Side-chain preferences of an antibody Fv against a VOC family protein

The target is a VOC family protein from Micrococcales, possibly one domain of it. The antibody Fv sits on a site made of two helices and the neighboring loops and strands.

Target sequence: MGKSGFPRLLHPTVDAVNVRDVAVFYGELLGLNYDADVADGEPQWVELVDSTGAVRLAVQRVDSLTQTTWPSPDVPMQLHLEFIVDSRDELSRHVERACALGAIVLMDRSDERDEQVFVLADPAGHPFCLLSRV

Starting Fv: VH: QVQLQQSGPRLVRPSQTLSLTCAISGDSVSSKYILLSWIRQSPSRGLEWLGRTLLQSDPVNYYAVSVKSRITVNPDTSRNQFTLQLNSVTPEDTALYYCARVLFSILTNHYFGYWGQGTLVTVSS VL: QSALTQPASVSGSPGQSITISCTGTSSDIGGYNFVSWYQQHPDKAPKVLLYDVSKRPSGVSSRFSGSKSGNTASLTISGLQAEDQADYHCSSYAYGASFVFGGGTKLTVL

Predicted structure:
């Protein structure tokens, strides 16, 4: 637990035009559960939960979404998610798996000594990181 | 060498469902992921991507906005096949339909590396 | 619009070099290196020539080269040969885990 008496982070929320596609993507990528009947019904909101039932991510419907041009600064990203994996080998496996699930690689920073990073775009075009630390 | 072999009817009546099958065969590719797409071609629209799936038990599917209300792509891992179903067809769905294998890696972006032979589907009374 | 723009036709004589353009937007060609090119002979399926703007799969002649500048990708065919007469299509990955194609370019070898 963090310090007593302060607000606690509940979960991040990502905007999507297609909530089902983004919820399924993160559910499969992160091993999180979601209500498949809700997701298939063109929902306004889907929660992704871990094995304890805690919500770890939510996906919120929007009518339109301006795509970031990152790494070009024309339309900057303002917020992004970062996910860590256990090793360089696991990083390569999970980057390939993310691409199979619908992500694309935006930037490869895996040649750094202490921290290897790939920046990817999710199906809604939001940049996020998969990374490992030595 | 990977081969994609298509099958399905060549004539479909308006308002019915167009259904095509693509079977994957040949030498095994050591890739963990077999990513497959349907693409169609007509004189008026050229090549048009329709949707994609993974050949696995819990597939993650994406569809082109223009057809997403009418399209389903279903993988069949037991037969190394996947199907296209397009509901409520009109004569504007008359096209040459291709299945294709999408190649990708952590070093390469997605592209259509292998294509089926094509199936001309005519939608008319 | 998400469609990519190609000239409807180009022509050249054997031995010349020709270039086919493919123009998109900052959300596809301009923002990413996701351009691929396909050659299609009559009554045949398309065959990949280039991916990632300029990379050639094994077995594709070095006469085919690719580049991009801003929102425009280019396919260049040097040392033009009769068998290069075909349709040429560009494609790009697009947000939403989708793909877009150009309208195609018919190359005539004179």
């Amino acid at each position: 637990m963090g310090k007593s008496g302060f607000p606690r982070l509940l979960h991040p929320t990502v905007d999507a035009v297609n909530v089902r596609d983004v919820a399924v993507f993160y559910g499969e990528l992160l091993g999180l559960n979601y209500d498949a009947d809700v997701a298939d019904g063109e929902p306004q909101w889907v929660e992704l939960v871990d094995s304890t039932g805690a919500v770890r991510l939510a996906v919120q419907r929007v009518d339109s979404l301006t795509q970031t041009t990152w790494p070009s600064p024309d339309v900057p990203m303002q917020l992004h998610l970062e996910f860590i994996v256990d090793s360089r080998d696991e990083l390569s496996r999970h980057v390939e798996r993310a691409c199979a699930l619908g992500a694309i690689v935006l930037m490869d920073r895996s040649d750094e000594r202490d921290e290897q990073v790939f920046v990817l775009a999710d199906p809604a075009g939001h940049p996020f990181c998969l990374l490992s630390r030595v | 060498q990977v081969q994609l072999q298509q099958s399905g009817p060549r004539l479909v009546r308006p308002s019915q469902t167009l259904s095509l099958t693509c079977a994957i065969s040949g030498d095994s590719v050591s890739s963990k992921y077999i990513l497959l797409s349907w693409i169609r071609q007509s004189p008026s629209r050229g090549l048009e991507w329709l949707g994609r799936t993974l050949l696995q038990s819990d597939p993650v599917n994406y569809y082109a906005v223009s057809v997403k209300s009418r399209i389903t792509v279903n993988p069949d891992t037991s037969r190394n096949q996947f199907t296209l179903q397009l509901n409520s067809v009109t004569p504007e769905d008359t096209a040459l339909y291709y299945c294709a294998r999408v190649l990708f890696s952590i070093l390469t972006n997605h592209y259509f590396g292998y294509w089926g032979q094509g199936t001309l589907v005519t939608v008319s009374s | 619009q998400s469609a990519l723009t190609q000239p409807a036709s180009v022509s050249g004589s054997p031995g010349q070099s020709i270039t086919i353009s493919c123009t998109g937007t900052s959300s596809d060609i301009g923002g990413y290196n996701f351009v691929s090119w396909y050659q299609q002979h009559p009554d045949k399926a398309p065959k990949v020539l280039l991916y990632d703007v300029s990379k050639r799969p094994s077995g594709v002649s070095s006469r085919f080269s690719g580049s991009k500048s801003g929102n425009t990708a280019s396919l260049t065919i040097s040392g033009l040969q009769a068998e290069d007469q075909a349709d040429y299509h560009c494609s790009s990955y697009a947000y939403g885990a989708s793909f877009v194609f150009g309208g195609g370019t018919k190359l005539t070898v004179l």

Numbering runs sequentially along each chain, not by an antibody scheme. The heavy chain covers the target helix around Glu96 to Leu101, while the light chain lies over target Ile104, Leu106 and Pro123. Every structure here, and every gain, loss or neutral result, is a computed estimate rather than a measurement. Each mutant is built on and compared with the reference, meaning the best design so far.

The first mutant is heavy-chain Leu54Ile, in CDR-H2, where leucine rests against target Ala100. Predicted binding is essentially unchanged, and the reference stays. Isoleucine only grazes Ala100, but heavy-chain Leu35 now meets that residue, which may compensate.

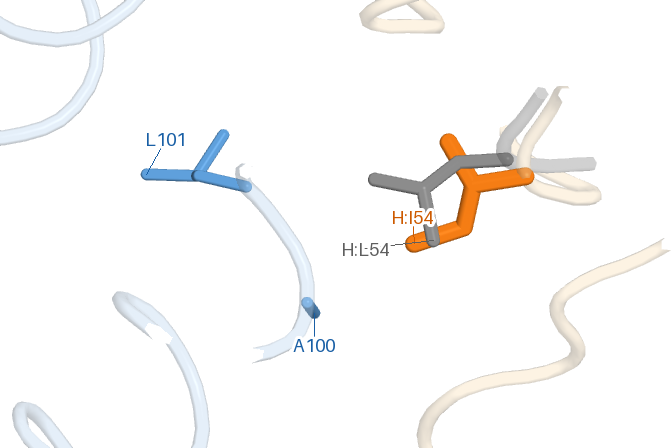
Heavy-chain Leu54Ile by target Ala100 and Leu101, with the old side chain gray, the new one orange and target residues blue. In every panel, a dashed line is a polar contact in that particular model; the text counts only contacts that most of the models share.

Light-chain Tyr95Glu replaces a CDR-L3 ring that touches target Gln67 and Gly125. The result is a large predicted loss. The complex cannot be placed reliably; a charged carboxylate is probably a poor substitute for the broad phenol.

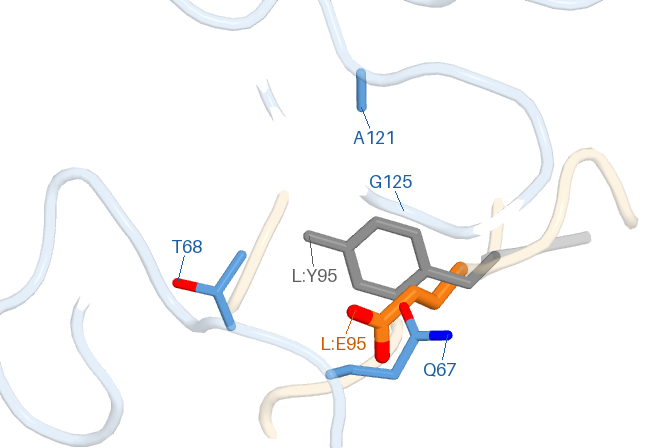
Light-chain Tyr95Glu, overlaid on the reference pose, near target Gln67 and Gly125.

In CDR-H3, heavy-chain Phe104Ile alters a residue lying against target Cys99 and Ala100. The calculation strongly disfavors it. Isoleucine hardly reaches either residue, suggesting that a short, beta-branched side chain cannot cover the helix as the ring does.

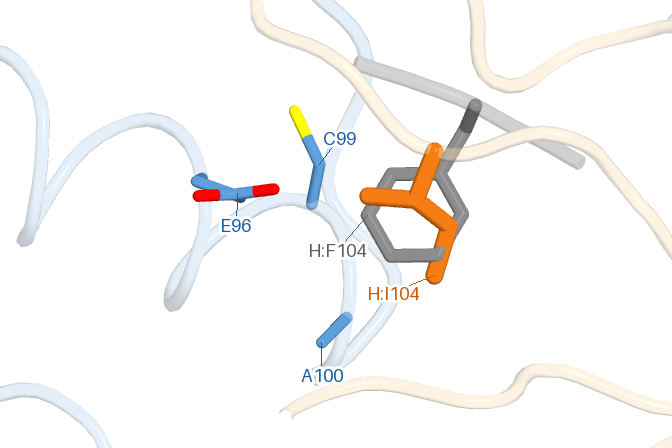
Heavy-chain Phe104Ile with target Glu96, Cys99 and Ala100.

Heavy-chain Phe104Gln offers an amide to the same two target residues. Predicted binding is greatly reduced. No dependable arrangement emerges, and a polar group plausibly suits this nonpolar patch badly.

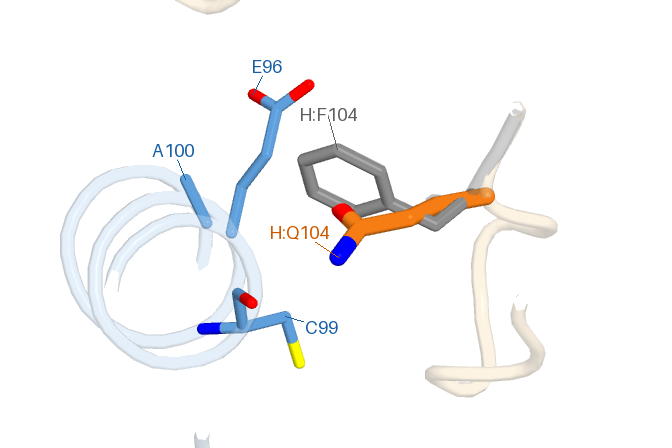
Heavy-chain Phe104Gln, placed on the reference pose, beside target Cys99 and Ala100.

Heavy-chain Arg52Leu exchanges the CDR-H2 arginine that hydrogen-bonds to the backbone of target Ala100. This is predicted to diminish binding sharply. The binding geometry becomes uncertain, perhaps because a leucine side chain cannot donate that bond.

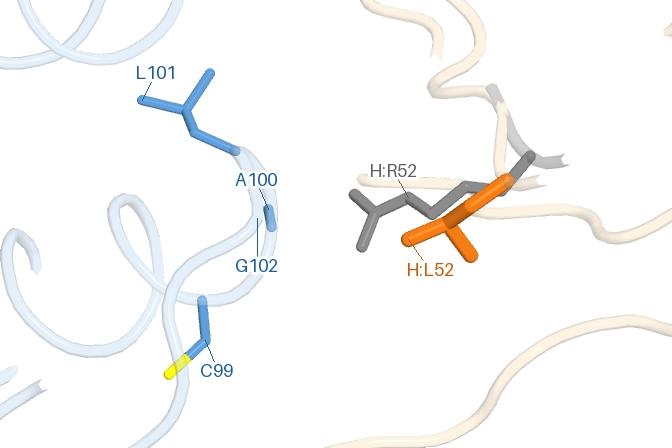
Heavy-chain Arg52Leu, overlaid on the reference pose, with target Cys99 through Gly102.

Heavy-chain Tyr33Pro changes a CDR-H1 residue spanning target Glu96, Arg97 and Ala100. The mutant is inferior by the score. Proline keeps only the Ala100 contact, and heavy-chain Asp58 now sits close to target Glu28. Lost helix coverage and repulsion between the acids could both contribute.

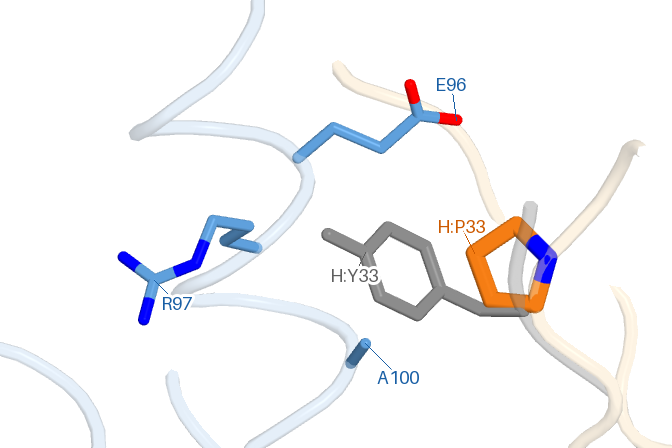
Heavy-chain Tyr33Pro with target Glu96, Arg97 and Ala100.

Heavy-chain Arg52Val returns to the arginine bonded to the target Ala100 backbone. Predicted binding is reduced, though less than with leucine. Valine makes no lasting target contact, so both results point to the value of the hydrogen bond.

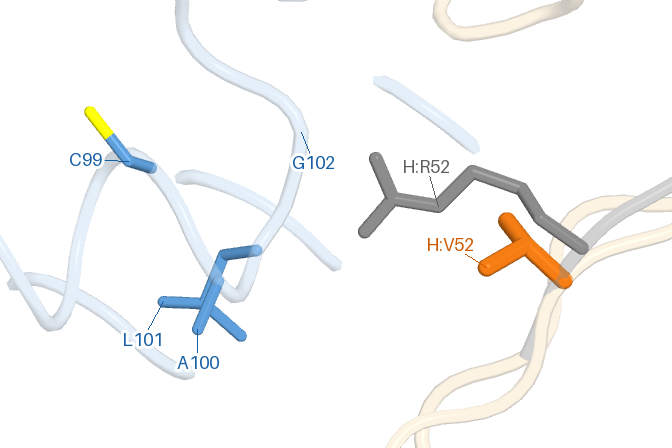
Heavy-chain Arg52Val with target Cys99 through Gly102.

Heavy-chain Asp58Ser affects a CDR-H2 residue with no consistent target contact. Predicted binding is improved, and this mutant becomes the reference. Serine brushes target Glu28. Such a faint contact suggests that the benefit comes mainly from removing a negative charge near another one.

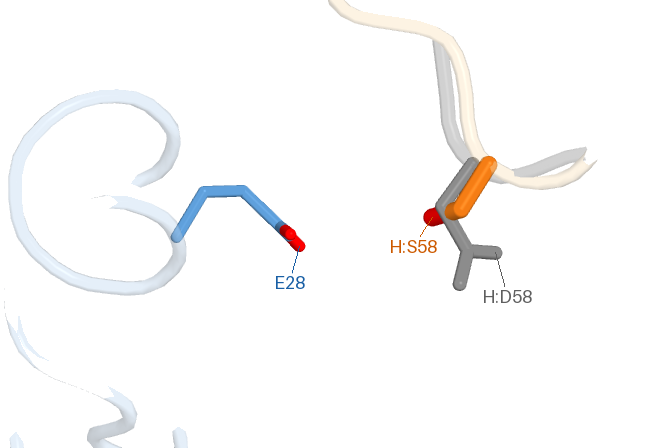
Heavy-chain Asp58Ser with target Glu28.

With heavy-chain Ser58 carried forward, light-chain Tyr95Phe takes the hydroxyl off a ring that now contacts target Ala124 and Gly125. A large predicted loss follows. The model finds no trustworthy placement. Since glutamate also fares badly, the position seems to need both ring and hydroxyl, although the contacts reveal no specific role for the hydroxyl.

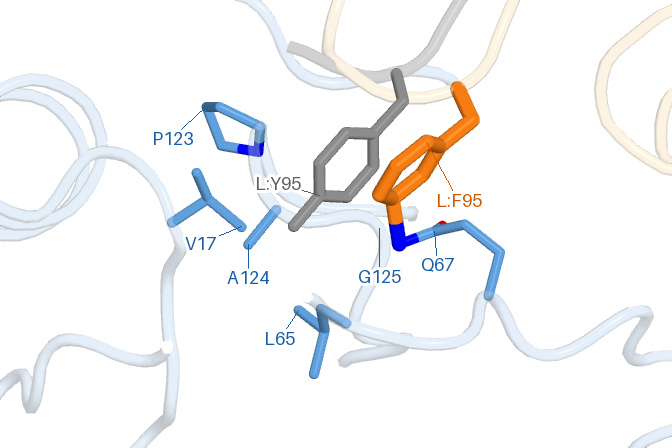
Light-chain Tyr95Phe near target Gln67, Pro123, Ala124 and Gly125.

Heavy-chain Ser31Asp adds a charge at a CDR-H1 position that does not regularly touch the target. The calculation is about neutral, so serine stays. Aspartate finds no steady partner either, which may be why it matters little.

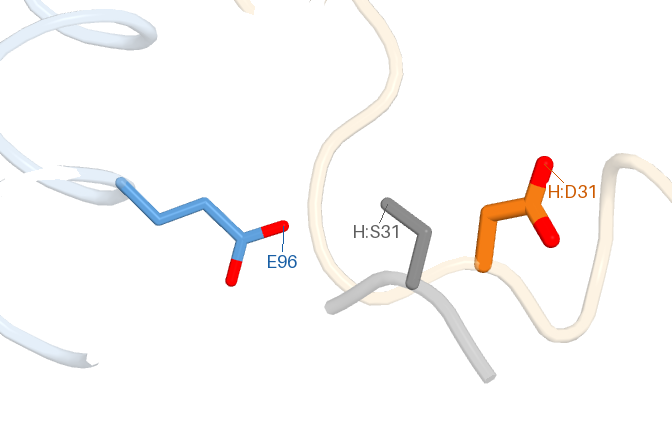
Heavy-chain Ser31Asp with target Glu96.

Heavy-chain Leu54Val shortens the side chain resting on target Ala100. It is far inferior by the score. No well-defined complex results. Given that isoleucine is tolerated, reach seems a likelier cause than beta-branching.

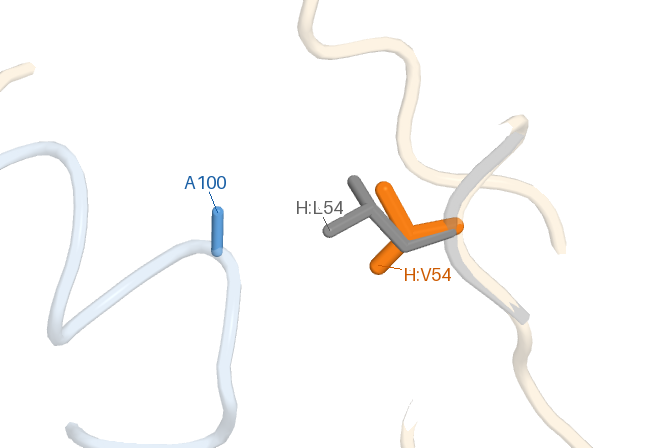
Heavy-chain Leu54Val, placed on the reference pose, beside target Ala100.

Heavy-chain Phe104Leu puts another aliphatic residue in place of the ring on target Cys99 and Ala100. Predicted binding is reduced. Leucine holds both contacts, but its neighbors rearrange. Heavy-chain His110 loses its packing and hydrogen bond with target Cys99, and heavy-chain Ile106 leaves target Glu96. Heavy-chain Lys32 approaches the likewise positive target Arg93. Heavy-chain Asn109 gains contact with target Cys99 and a bond to the Ala103 backbone, apparently too little to compensate.

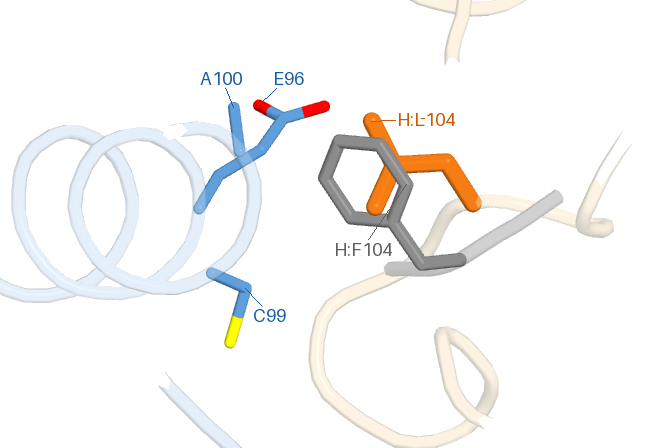
Heavy-chain Phe104Leu with target Glu96, Cys99 and Ala100.

Heavy-chain Ser31Asn introduces a neutral amide where serine has no regular target partner. The calculation strongly disfavors this substitution. The Fv has no reliable placement, and the contacts do not explain why asparagine differs so much from aspartate.

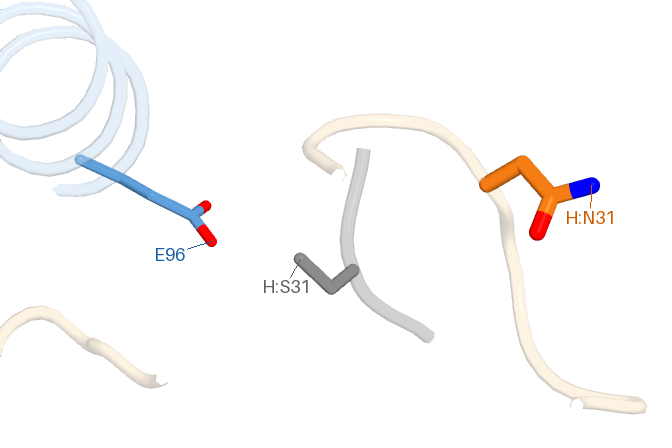
Heavy-chain Ser31Asn, overlaid on the reference pose, with target Glu96.

Heavy-chain Phe104Trp enlarges the ring against target Cys99 and Ala100. It is predicted to diminish binding greatly. Tryptophan keeps both and adds target Glu96, yet heavy-chain His110 again loses its hold on Cys99, and light-chain Tyr32 comes off target Leu106. The extra bulk probably displaces other parts of the interface.

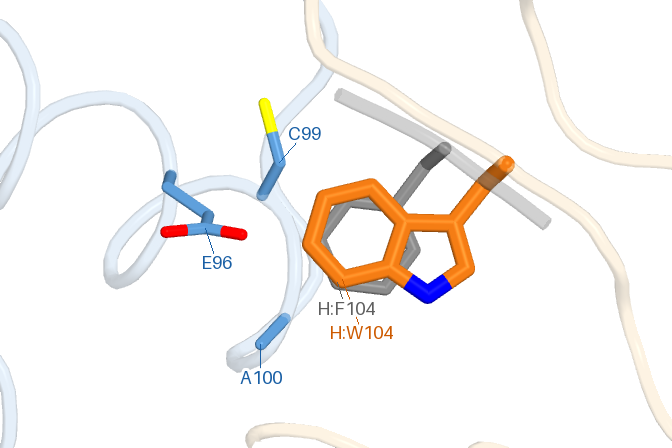
Heavy-chain Phe104Trp with target Glu96, Cys99 and Ala100.

Heavy-chain Tyr33Met swaps the ring across target Glu96, Arg97 and Ala100 for a flexible thioether. The predicted loss is large. Methionine touches the same residues, so the contacts alone give no explanation. Taken with proline, the result suggests a preference for a flat aromatic surface.

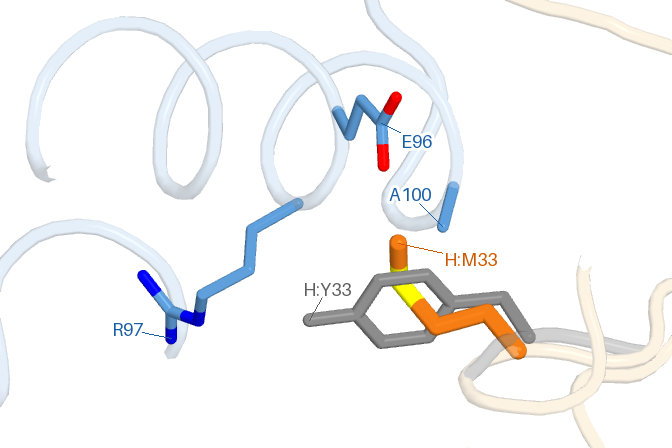
Heavy-chain Tyr33Met with target Glu96, Arg97 and Ala100.

Light-chain Tyr32Met makes the same exchange in CDR-L1, where tyrosine touches target Leu106 and hydrogen-bonds to the target Trp70 backbone. Predicted binding is about the same, and tyrosine stays in the reference. Methionine retains Leu106, while light-chain Tyr95 picks up target Ile104. The lost bond seems either minor or offset by that packing.

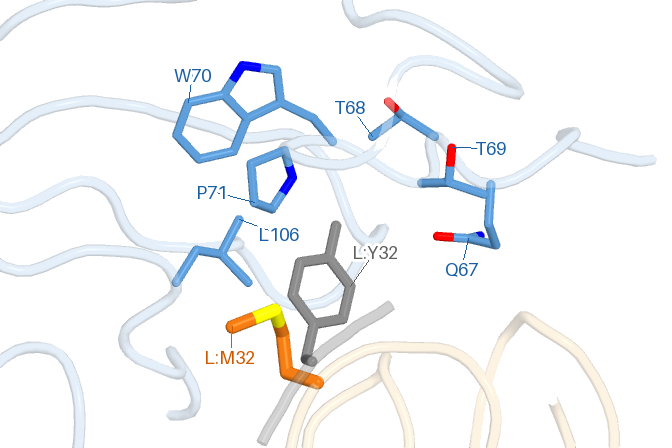
Light-chain Tyr32Met near target Trp70 and Leu106.

Light-chain Phe34Ala trims a CDR-L1 ring that lies on target Ile104. The substitution is predicted to boost binding and is kept. Alanine only skims Ile104, but heavy-chain Asn109 now settles against it. Removing the ring may give CDR-H3 room to approach the strand.

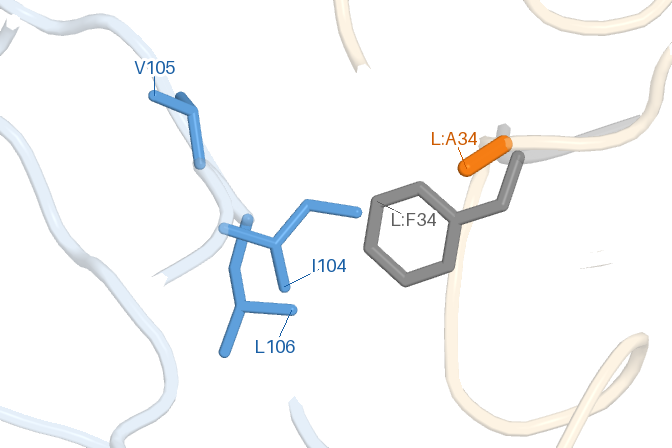
Light-chain Phe34Ala with target Ile104, Val105 and Leu106.

The best design overall is heavy-chain Asp58Ser + light-chain Phe34Ala. Its predicted binding is greatly improved over the start, and its interface is modelled with confidence.

Final Fv: VH: QVQLQQSGPRLVRPSQTLSLTCAISGDSVSSKYILLSWIRQSPSRGLEWLGRTLLQSSPVNYYAVSVKSRITVNPDTSRNQFTLQLNSVTPEDTALYYCARVLFSILTNHYFGYWGQGTLVTVSS VL: QSALTQPASVSGSPGQSITISCTGTSSDIGGYNAVSWYQQHPDKAPKVLLYDVSKRPSGVSSRFSGSKSGNTASLTISGLQAEDQADYHCSSYAYGASFVFGGGTKLTVL

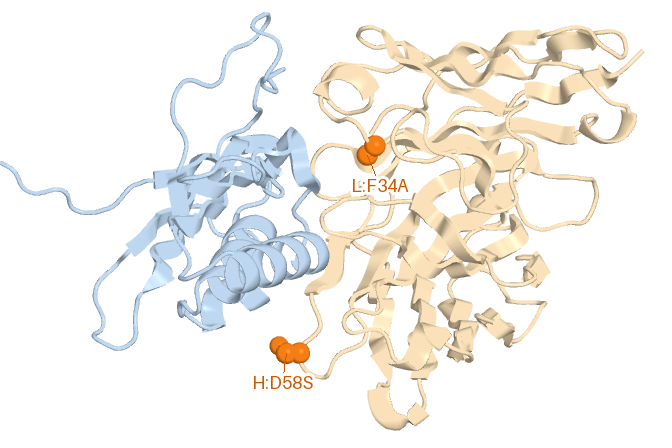
The whole final complex, with the target pale blue, the binder pale orange and the side chains that differ from the start as orange spheres.

For this target, the predictions favor a close fit around Cys99 and Ala100. On the heavy chain, that means aromatic Tyr33 along the helix, Phe104 at just its present size and shape, and leucine or isoleucine at position 54. Heavy-chain Val60 and Ile106 add nonpolar packing, though neither is varied here.

The modelled hydrogen bonds go to the target's backbone. Heavy-chain Arg52, Tyr62, Asn109 and His110 reach target Ala100, Leu101, Val105 and Cys99, respectively, and light-chain Tyr93 and Gly96 reach target Gly102 and Pro123. The predictions also favor tyrosine at light-chain 95, a small residue at light-chain 34 beside target Ile104, and neutral serine at heavy-chain 58. Light-chain 32 accepts tyrosine or methionine against target Leu106.

The calculation disfavors an acid facing target Glu28, aliphatic replacements for heavy-chain Arg52, valine at heavy-chain 54 and asparagine at heavy-chain 31. It also disfavors every tested replacement of heavy-chain Tyr33, heavy-chain Phe104 and light-chain Tyr95, even those that keep the original contacts.